# Reading a minibinder's interface with beta-parvin, edit by edit

The target is the calponin-homology (CH) domain of human beta-parvin.

Target sequence: SVVKKSLITFVNKHLNKLNLEVTELETQFADGVYLVLLMGLLEDYFVPLHHFYLTPESFDQKVHNVSFAFELMLDGGLKKPKARPEDVVNLDLKSTLRVLYNLFTKYK

Starting binder sequence: EPEEDVPELSEAELRELDRRLYAAAAKVERDAEAYIKRQDPGASEKRRRELYKEFWRWVLRTTPEGREYRQLLIEALNQRAVRLARAAQ

In silico complex, binder last:
Amino acid sequence: SVVKKSLITFVNKHLNKLNLEVTELETQFADGVYLVLLMGLLEDYFVPLHHFYLTPESFDQKVHNVSFAFELMLDGGLKKPKARPEDVVNLDLKSTLRVLYNLFTKYK
Amino acid sequence: EPEEDVPELSEAELRELDRRLYAAAAKVERDAEAYIKRQDPGASEKRRRELYKEFWRWVLRTTPEGREYRQLLIEALNQRAVRLARAAQ
């Protein structure tokens, strides 16, 4: 849809700076890594590597990553996301799009 | 094949890249804490977070250490992307 295309353009505007490309919103944010990296890019700094898992190996590590991204969003002035971190990891598209849309509206 | 121009590193090379990345990050983290302590030793949590971001912005734009960290991070992310793409085939 138009919204999904706009979100892909938005996240790639920033993630391309790290030589990353998103082609599917449905799956590529589930492990939380791109969300954490995106928050650092949007706030123009690099996020401390010891606070999240760059190569998560378990559901719990992925949930930790998404939870940490939510903490960074709160620090940046967004309200706490309505979505649960587990929903993003479990590939709930509505939850993932809600999170990304809130970022889009704040930082576009 | 989505191999592009990024060579796939061996397991030993990946461990070395990872070690260098985390060592570089730790060095900048120590310098950030020293900066915050010098600028505002009694800083509130909110002020500390602001100073932390200010320091990283300066480091990433102006220092050899920030450039090294960024390059190591991009290399690690490229290796992750290559391995994920291979696994999808």
């Amino acid at each position: 849809s138009v919204v999904k295309k706009s979100l892909i353009t938005f996240v790639n505007k920033h993630l391309n700076k790290l030589n990353l490309e998103v082609t599917e919103l449905e799956t590529q944010f589930a492990d939380g890594v791109y969300l954490v990296l995106l928050m650092g890019l949007l706030e123009d700094y690099f996020v401390p590597l010891h606070h999240f898992y760059l190569t998560p190996e378990s559901f719990d590590q992925k949930v930790h990553n998404v939870s940490f991204a939510f903490e960074l969003m709160l620090d940046g002035g967004l309200k706490k996301p309505k979505a649960r971190p587990e929903d993003v990891v479990n590939l709930d598209l509505k939850s993932t799009l809600r999170v990304l849309y809130n970022l889009f509206t704040k930082y576009k | 094949e989505p191999e592009e121009d990024v060579p796939e590193l061996s397991e030993a090379e990946l461990r070395e890249l990872d070690r260098r990345l985390y060592a570089a990050a730790a060095k900048v983290e120590r310098d950030a804490e020293a900066y915050i302590k010098r600028q505002d030793p009694g800083a509130s949590e909110k002020r500390r977070r602001e100073l932390y971001k200010e320091f990283w912005r300066w480091v990433l734009r102006t220092t050899p250490e920030g450039r090294e960290y960024r390059q190591l991070l991009i290399e690690a992310l490229n290796q992750r992307a290559v391995r994920l793409a291979r696994a999808a085939q």

Every structure and binding outcome here comes from prediction, and none has been measured.

## Around the target's Phe46

The Trp56Ser+Leu73Phe variant's predicted affinity for the target increases slightly. In the binder's second helix, Trp56 lies against target Tyr45 and Phe46. The much smaller serine gives up Tyr45 but still touches Phe46 and hydrogen bonds to its backbone. In the third helix, Leu73 meets only target Phe46, whereas phenylalanine also reaches Leu37, Leu49 and Leu54. A broad ring plausibly suits this hydrophobic patch, though either edit could supply the gain. Both carry forward into the parent sequence, the best design so far, on which each new variant is built.

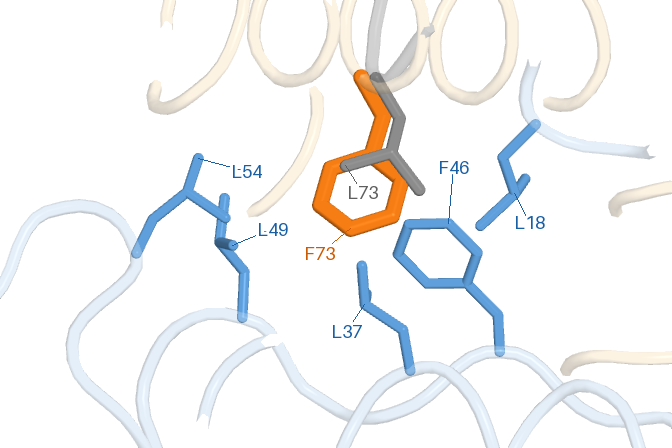
Leu73Phe is shown with the old side chain in gray, the new one in orange, and target Leu18, Leu37, Phe46, Leu49 and Leu54 in blue. Here and below, any dashes link polar atoms that lie close in one sampled model; the discussion ignores those that don't recur across predictions.

In the Tyr69Leu variant, predicted recognition of the target is improved over the parent sequence. This third-helix position rests on target Phe46 before and after, so the contacts alone do not explain the gain. A smaller, purely nonpolar side chain may simply fit better beside that ring. Leu69 is kept.

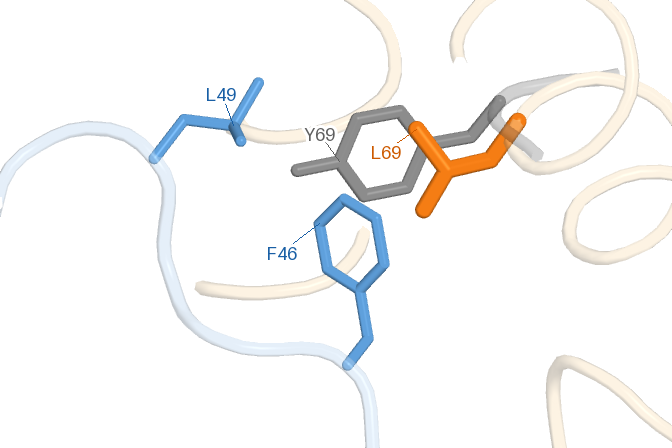
Tyr69Leu is shown beside target Phe46 and Leu49.

## The N-terminal loop and the helical face

Binding of the Glu1Gln variant is predicted to be on par with that of the parent sequence. Glu1, at the tip of the binder's N-terminal loop, has no lasting partner on the target. Glutamine settles against target Glu21, while binder Phe73 loses touch with target Leu54. With no net benefit, the edit is set aside.

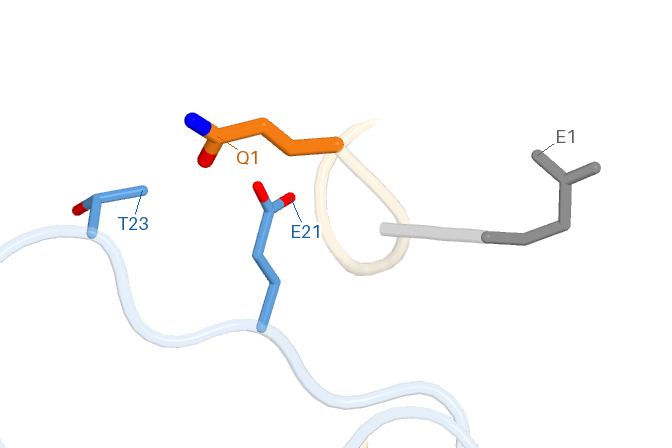
Glu1Gln is shown near target Glu21 and Thr23, with the old binder overlaid on the new pose.

Bearing the Ser56Ile edit, the binder is expected to bind the target far less strongly. Isoleucine touches both Tyr45 and Phe46 of the target, as tryptophan does, but has no hydroxyl to bond with the Phe46 backbone. The salt bridge from binder Lys53 to target Asp75 also goes. This single edit suggests that a small hydrogen-bonding side chain is worth more here than extra hydrophobic surface, and Ser56 stays.

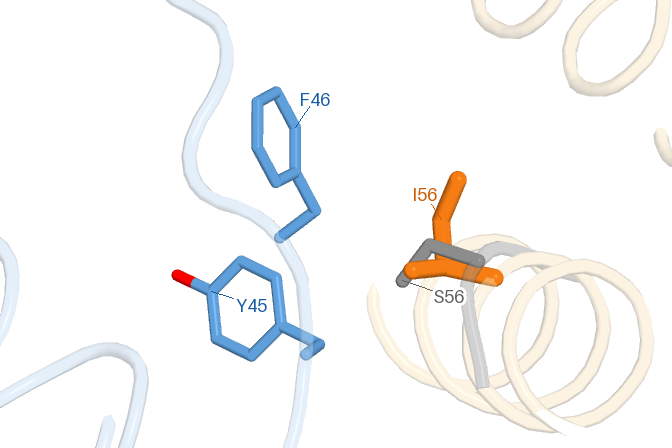
Ser56Ile is shown against target Tyr45 and Phe46.

The Glu1Ser+Arg57Lys+Leu77Tyr variant's computed affinity decreases. Binder position 1 remains unengaged. In the second helix, Lys57 trades arginine's hydrogen bonds to the backbone of target Glu43 and Asp44 for a salt bridge with Asp44. In the third, Tyr77 keeps leucine's contacts with target Leu20 and Leu54 but swaps Leu18 and Leu37 for Val33 and Tyr34. Nearby, binder Phe73 loses target Phe46 and Leu49. The larger ring may disturb its neighbor, although the lost hydrogen bonds could matter too. None of these edits is kept.

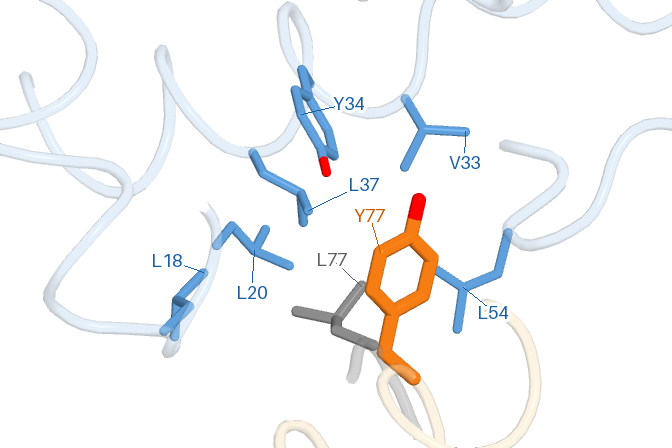
Leu77Tyr is shown among target Leu18, Leu20, Val33, Tyr34, Leu37 and Leu54.

In the Glu1His variant, modelled recognition of the target is about equal to that of the parent sequence. Histidine grazes target Glu21 and Thr23 where glutamate has no settled contact, and binder Pro2 meets target Leu20. Such light touches from a chain end probably add little, and Glu1 remains.

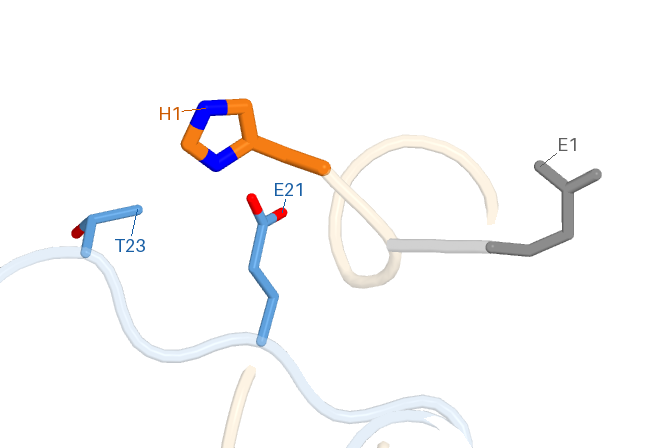
Glu1His is shown near target Glu21 and Thr23, with the old binder superimposed on the new pose.

## Near the target's Asn19 and Asp75

For Glu3Arg+Lys53Tyr+Leu69Val, predicted binding is slightly stronger than that of the parent sequence. Binder Glu3 only brushes the target loop from Asn19 to Glu21, whereas Arg3 lies against target Asn16 and Asn19 and forms a backbone-to-backbone hydrogen bond with Asn19. The backbones of binder Glu1 and Glu4 gain hydrogen bonds to the same loop.

In the second helix, Tyr53 keeps lysine's contact with target Tyr45, adds Leu72, and replaces the salt bridge to Asp75 with a hydrogen bond. Binder Val69 still touches target Phe46. The small gain cannot be assigned to any one edit, and all three enter the parent sequence.

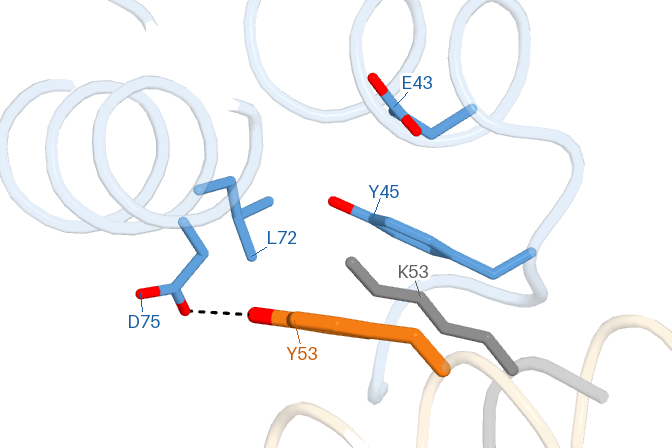
Lys53Tyr is shown with target Glu43, Tyr45, Leu72 and Asp75.

With the Glu1Arg edit, the binder is predicted to bind with essentially unchanged strength. Its backbone hydrogen bond to target Glu21 survives, and another forms to target Tyr34. Reversing the charge may matter little because these bonds use the binder's main chain. The edit is not retained.

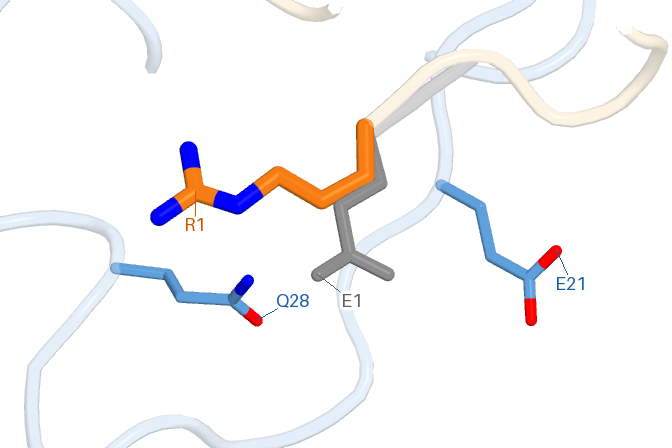
Glu1Arg is shown with target Glu21 and Gln28.

The Glu1Met+Arg3Val variant's predicted affinity is maintained. The backbone bond at binder position 1 shifts from target Glu21 to Asn19, and Val3 loses arginine's hold on target Asn16 and Asn19. Meanwhile, binder Leu77 picks up target Leu18 and Leu20. The Arg3 contacts therefore look dispensable, or at least easy to offset. The parent sequence is unchanged.

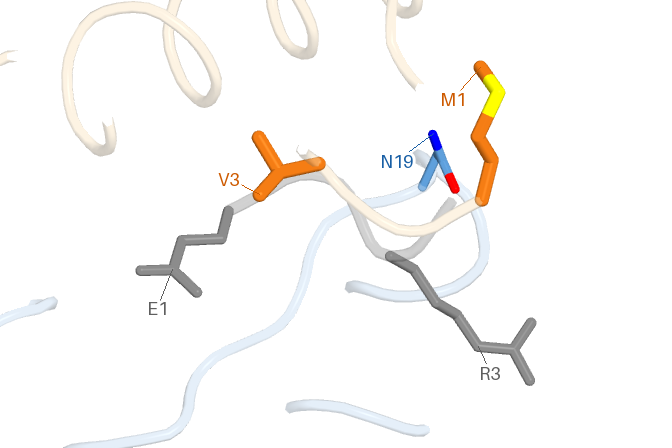
Glu1Met+Arg3Val is shown near target Asn19, with the old binder overlaid on the new pose.

## The third helix and its neighbors

In the Arg3Ile+Phe73Tyr+Asn78Ala variant, computed recognition is far poorer than in the parent sequence. Ile3 lets go of target Asn16 and Asn19. Tyr73 keeps target Leu37, Phe46 and Leu49 but loses Val47 and Leu54, and brings a polar hydroxyl to a hydrophobic patch. Ala78 cannot make asparagine's hydrogen bonds to target Asn19 and the Leu18 backbone. Since valine is tolerated at binder position 3, the third-helix edits are the likelier causes, though neither is isolated. All three are dropped.

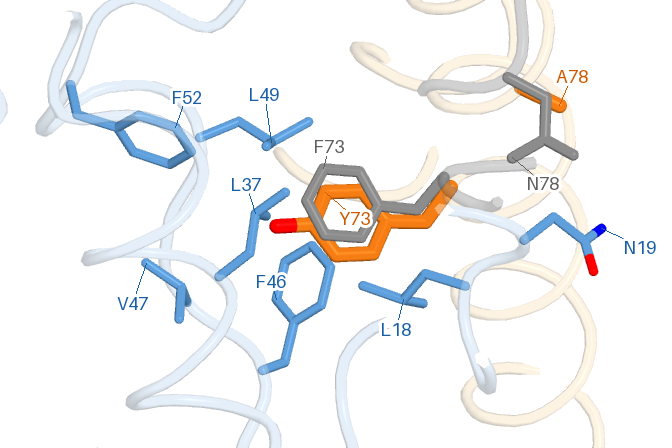
Phe73Tyr+Asn78Ala is shown with target residues including Leu18, Asn19, Leu37, Phe46, Val47 and Leu49.

Binding of the Leu21Tyr+Val69Trp+Arg80Val variant is predicted to be far weaker than that of the parent sequence. Each position keeps its partner: Tyr21 in the first helix meets target Leu49, Trp69 meets target Phe46, and Val80 meets target Leu54. These contacts leave the drop unexplained, although binder Tyr22 does lose target Leu49. Crowding by the new rings is one possibility, consistent with leucine outperforming tyrosine at binder position 69. The variant is discarded.

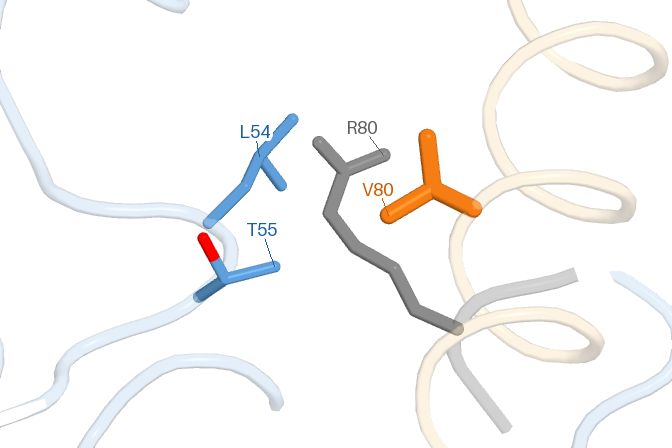
Arg80Val is shown beside target Leu54 and Thr55.

Carrying Tyr53Asn+Val69Ile+Leu77Val, the binder is expected to bind about as strongly as the parent sequence. Asn53 retains target Tyr45 but loses Leu72 and Asp75, Ile69 stays on target Phe46, and Val77 keeps target Leu37 while exchanging Leu54 for Leu20. Modest swaps among aliphatic side chains seem acceptable in the third helix, but nothing carries forward.

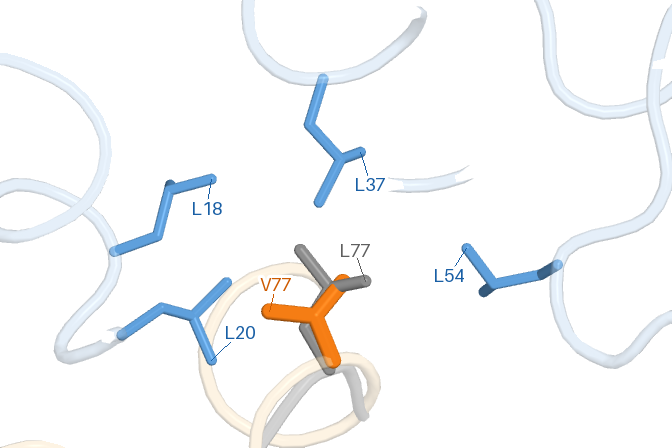
Leu77Val is shown among target Leu18, Leu20, Leu37 and Leu54.

## The second helix and the rim of the site

The Glu1Met+Tyr53Lys+Arg70Ile variant's modelled affinity holds steady. Met1 preserves the backbone bond to target Glu21. Lys53 gives up target Leu72, stays against Tyr45 and restores the salt bridge to Asp75, which may be a fair exchange for tyrosine's hydrogen bond. In the third helix, Ile70 loses only a glancing contact with target Lys17. The parent sequence stands.

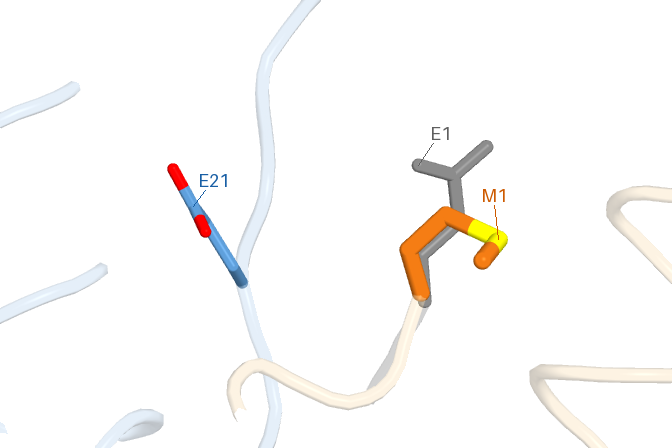
Glu1Met is shown next to target Glu21.

In the Arg3His+Tyr52Lys+Arg70Tyr variant, predicted recognition is much poorer than in the parent sequence. His3 disengages from target Asn16 and Asn19, while Tyr70 gains contact with target Leu18 and a hydrogen bond to the Lys17 backbone. In the second helix, Tyr52 rests on target Pro48 and hydrogen bonds to the Phe46 backbone, and lysine does neither. Because the Arg3 contacts can be lost without a penalty, removing Tyr52 is the leading suspect, though it is not tested alone. The edits are rejected.

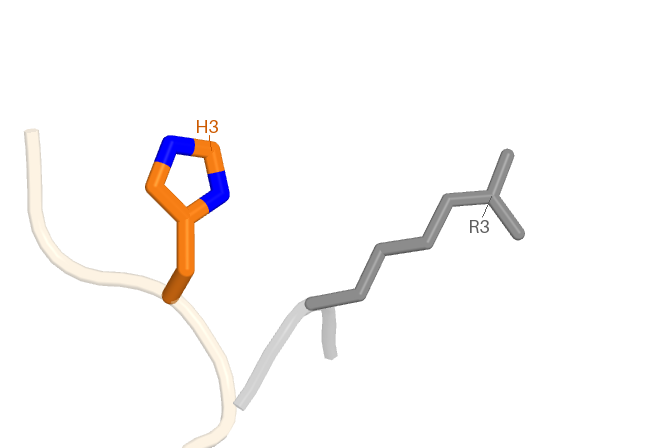
Arg3His is shown with the old binder overlaid on the new pose and no target residue near enough to draw.

For Arg3Asn, computed binding is on par with that of the parent sequence. The shorter side chain no longer reaches target Asn16 but still touches and hydrogen bonds to Asn19. This suggests that binder position 3 needs neither arginine's length nor its charge. With nothing gained, Arg3 stays.

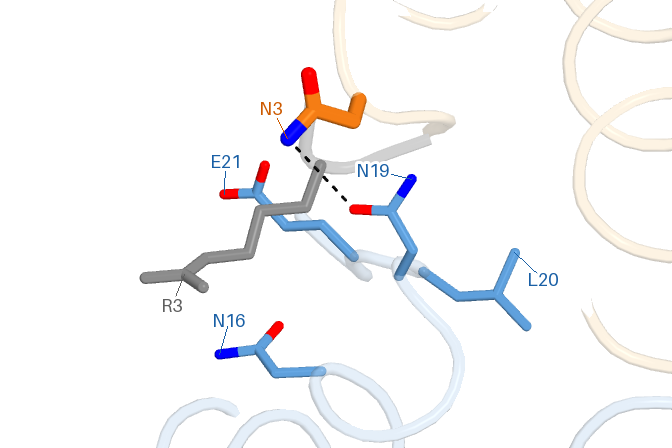
Arg3Asn is shown with target Asn16, Asn19, Leu20 and Glu21.

Bearing Tyr53Leu+Asn78Gln, the binder has about the same predicted binding strength. Leu53 keeps target Tyr45 and trades Leu72 and Asp75 for Pro48. Gln78 loses target Asn19 but preserves the hydrogen bond to the Leu18 backbone, which may be the more useful part of asparagine's role. Neither edit is adopted.

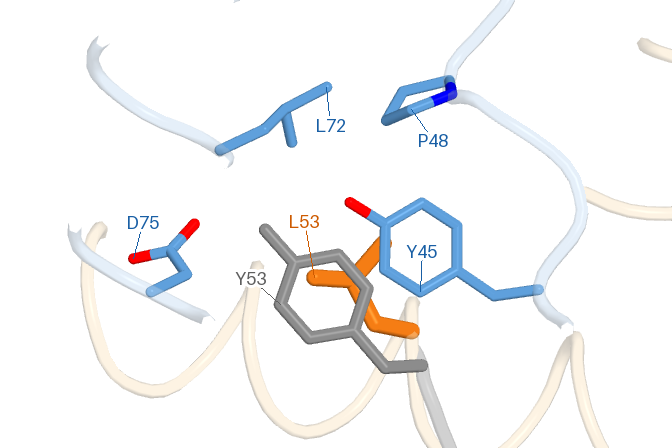
Tyr53Leu is shown with target Tyr45, Pro48, Leu72 and Asp75.

The Tyr53Phe variant's expected affinity is maintained. Phenylalanine covers the same target residues, Tyr45, Leu72 and Asp75, without the hydroxyl that bonds to Asp75. That hydrogen bond appears to contribute little, perhaps because water can satisfy the carboxylate just as well. Tyr53 remains in the parent sequence.

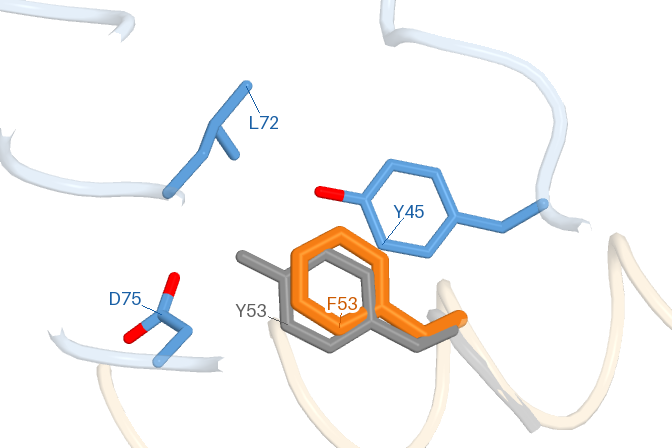
Tyr53Phe is shown against target Tyr45, Leu72 and Asp75.

## Beside the target's Leu18

In the Arg70Ile variant, predicted recognition roughly matches that of the parent sequence. A faint contact with target Lys17 gives way to a faint one with target Phe46. Neither side chain seems to bear much of the interface, and the edit is left out.

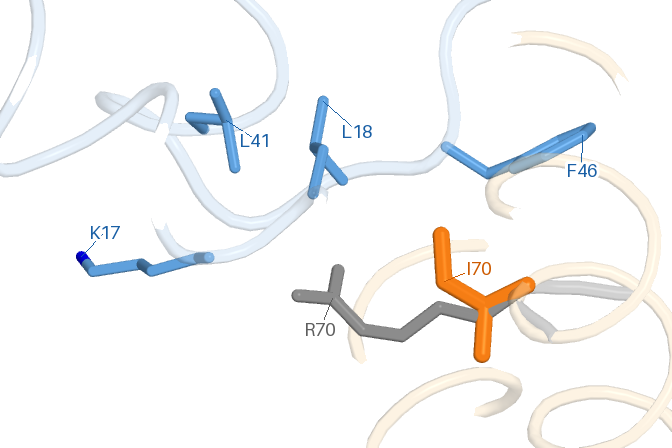
Arg70Ile is shown with target Lys17, Leu18, Leu41 and Phe46.

Binding of the Pro2Ser+Leu77Val+Asn78Met variant is modelled as weaker than that of the parent sequence. Ser2 loses proline's light touch on target Asn19, and neighboring Arg3 comes away from target Asn16 and Asn19. Val77 again exchanges target Leu54 for Leu20. Met78 still lies against target Asn19 but forms no hydrogen bond to it or to the Leu18 backbone. Val77 is tolerated in an earlier variant, so the missing bonds or a looser N-terminal loop are more plausible explanations. These edits are not kept.

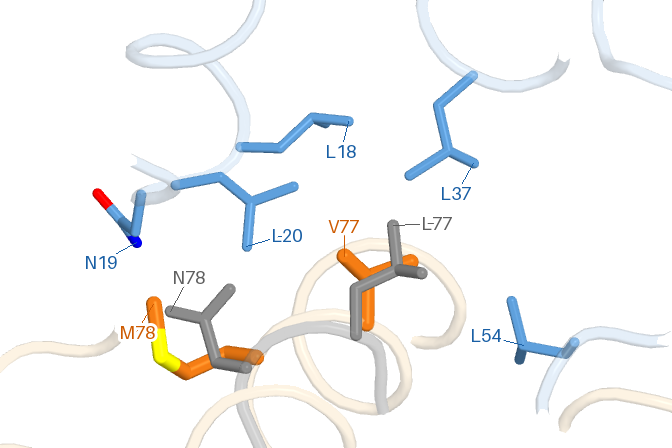
Leu77Val+Asn78Met is shown with target Leu18, Asn19, Leu20, Leu37 and Leu54.

## The whole interface

The best design overall carries Glu3Arg+Lys53Tyr+Trp56Ser+Tyr69Val+Leu73Phe. Its predicted binding is far better than that of the starting sequence, and its interface is modelled with confidence.

Final binder sequence: EPREDVPELSEAELRELDRRLYAAAAKVERDAEAYIKRQDPGASEKRRRELYYEFSRWVLRTTPEGREVRQLFIEALNQRAVRLARAAQ

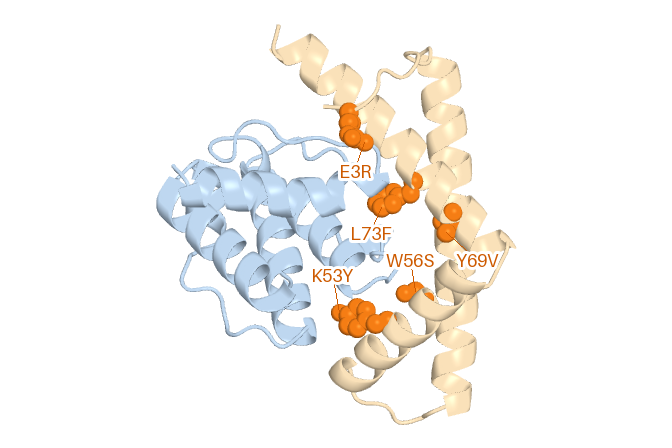
The final complex is shown with the target in pale blue, the binder in pale orange, and side chains that differ from the start as orange spheres.

The predictions favor a binder that engages both the ring and the backbone of target Phe46. For the backbone, that means a small hydrogen-bonding serine at binder position 56 and, on less direct evidence, tyrosine at 52. For the ring, it means an aliphatic leucine, valine or isoleucine at binder position 69 and probably phenylalanine at 73, which extends across target Leu37, Val47, Leu49 and Leu54. Binder Leu21, Tyr22, Ala25 and Leu60 fill out this hydrophobic face.

Farther along the binder's third helix, the predictions lean toward leucine or valine at 77 and an amide at 78 that can bond to the backbone of target Leu18. Binder positions 1, 3 and 53 accept varied side chains, and 70 takes isoleucine as readily as arginine.

The clearest things to avoid are isoleucine in place of binder Ser56 and a large aromatic residue at 69. Variants with several edits also caution against lysine at 52, tyrosine at 21, 73 or 77, and losing the amide at 78, and they offer no support for replacing Arg57 or Arg80. Overall, the predictions favor closely fitted hydrophobic side chains flanked by hydrogen bonds to the target's backbone.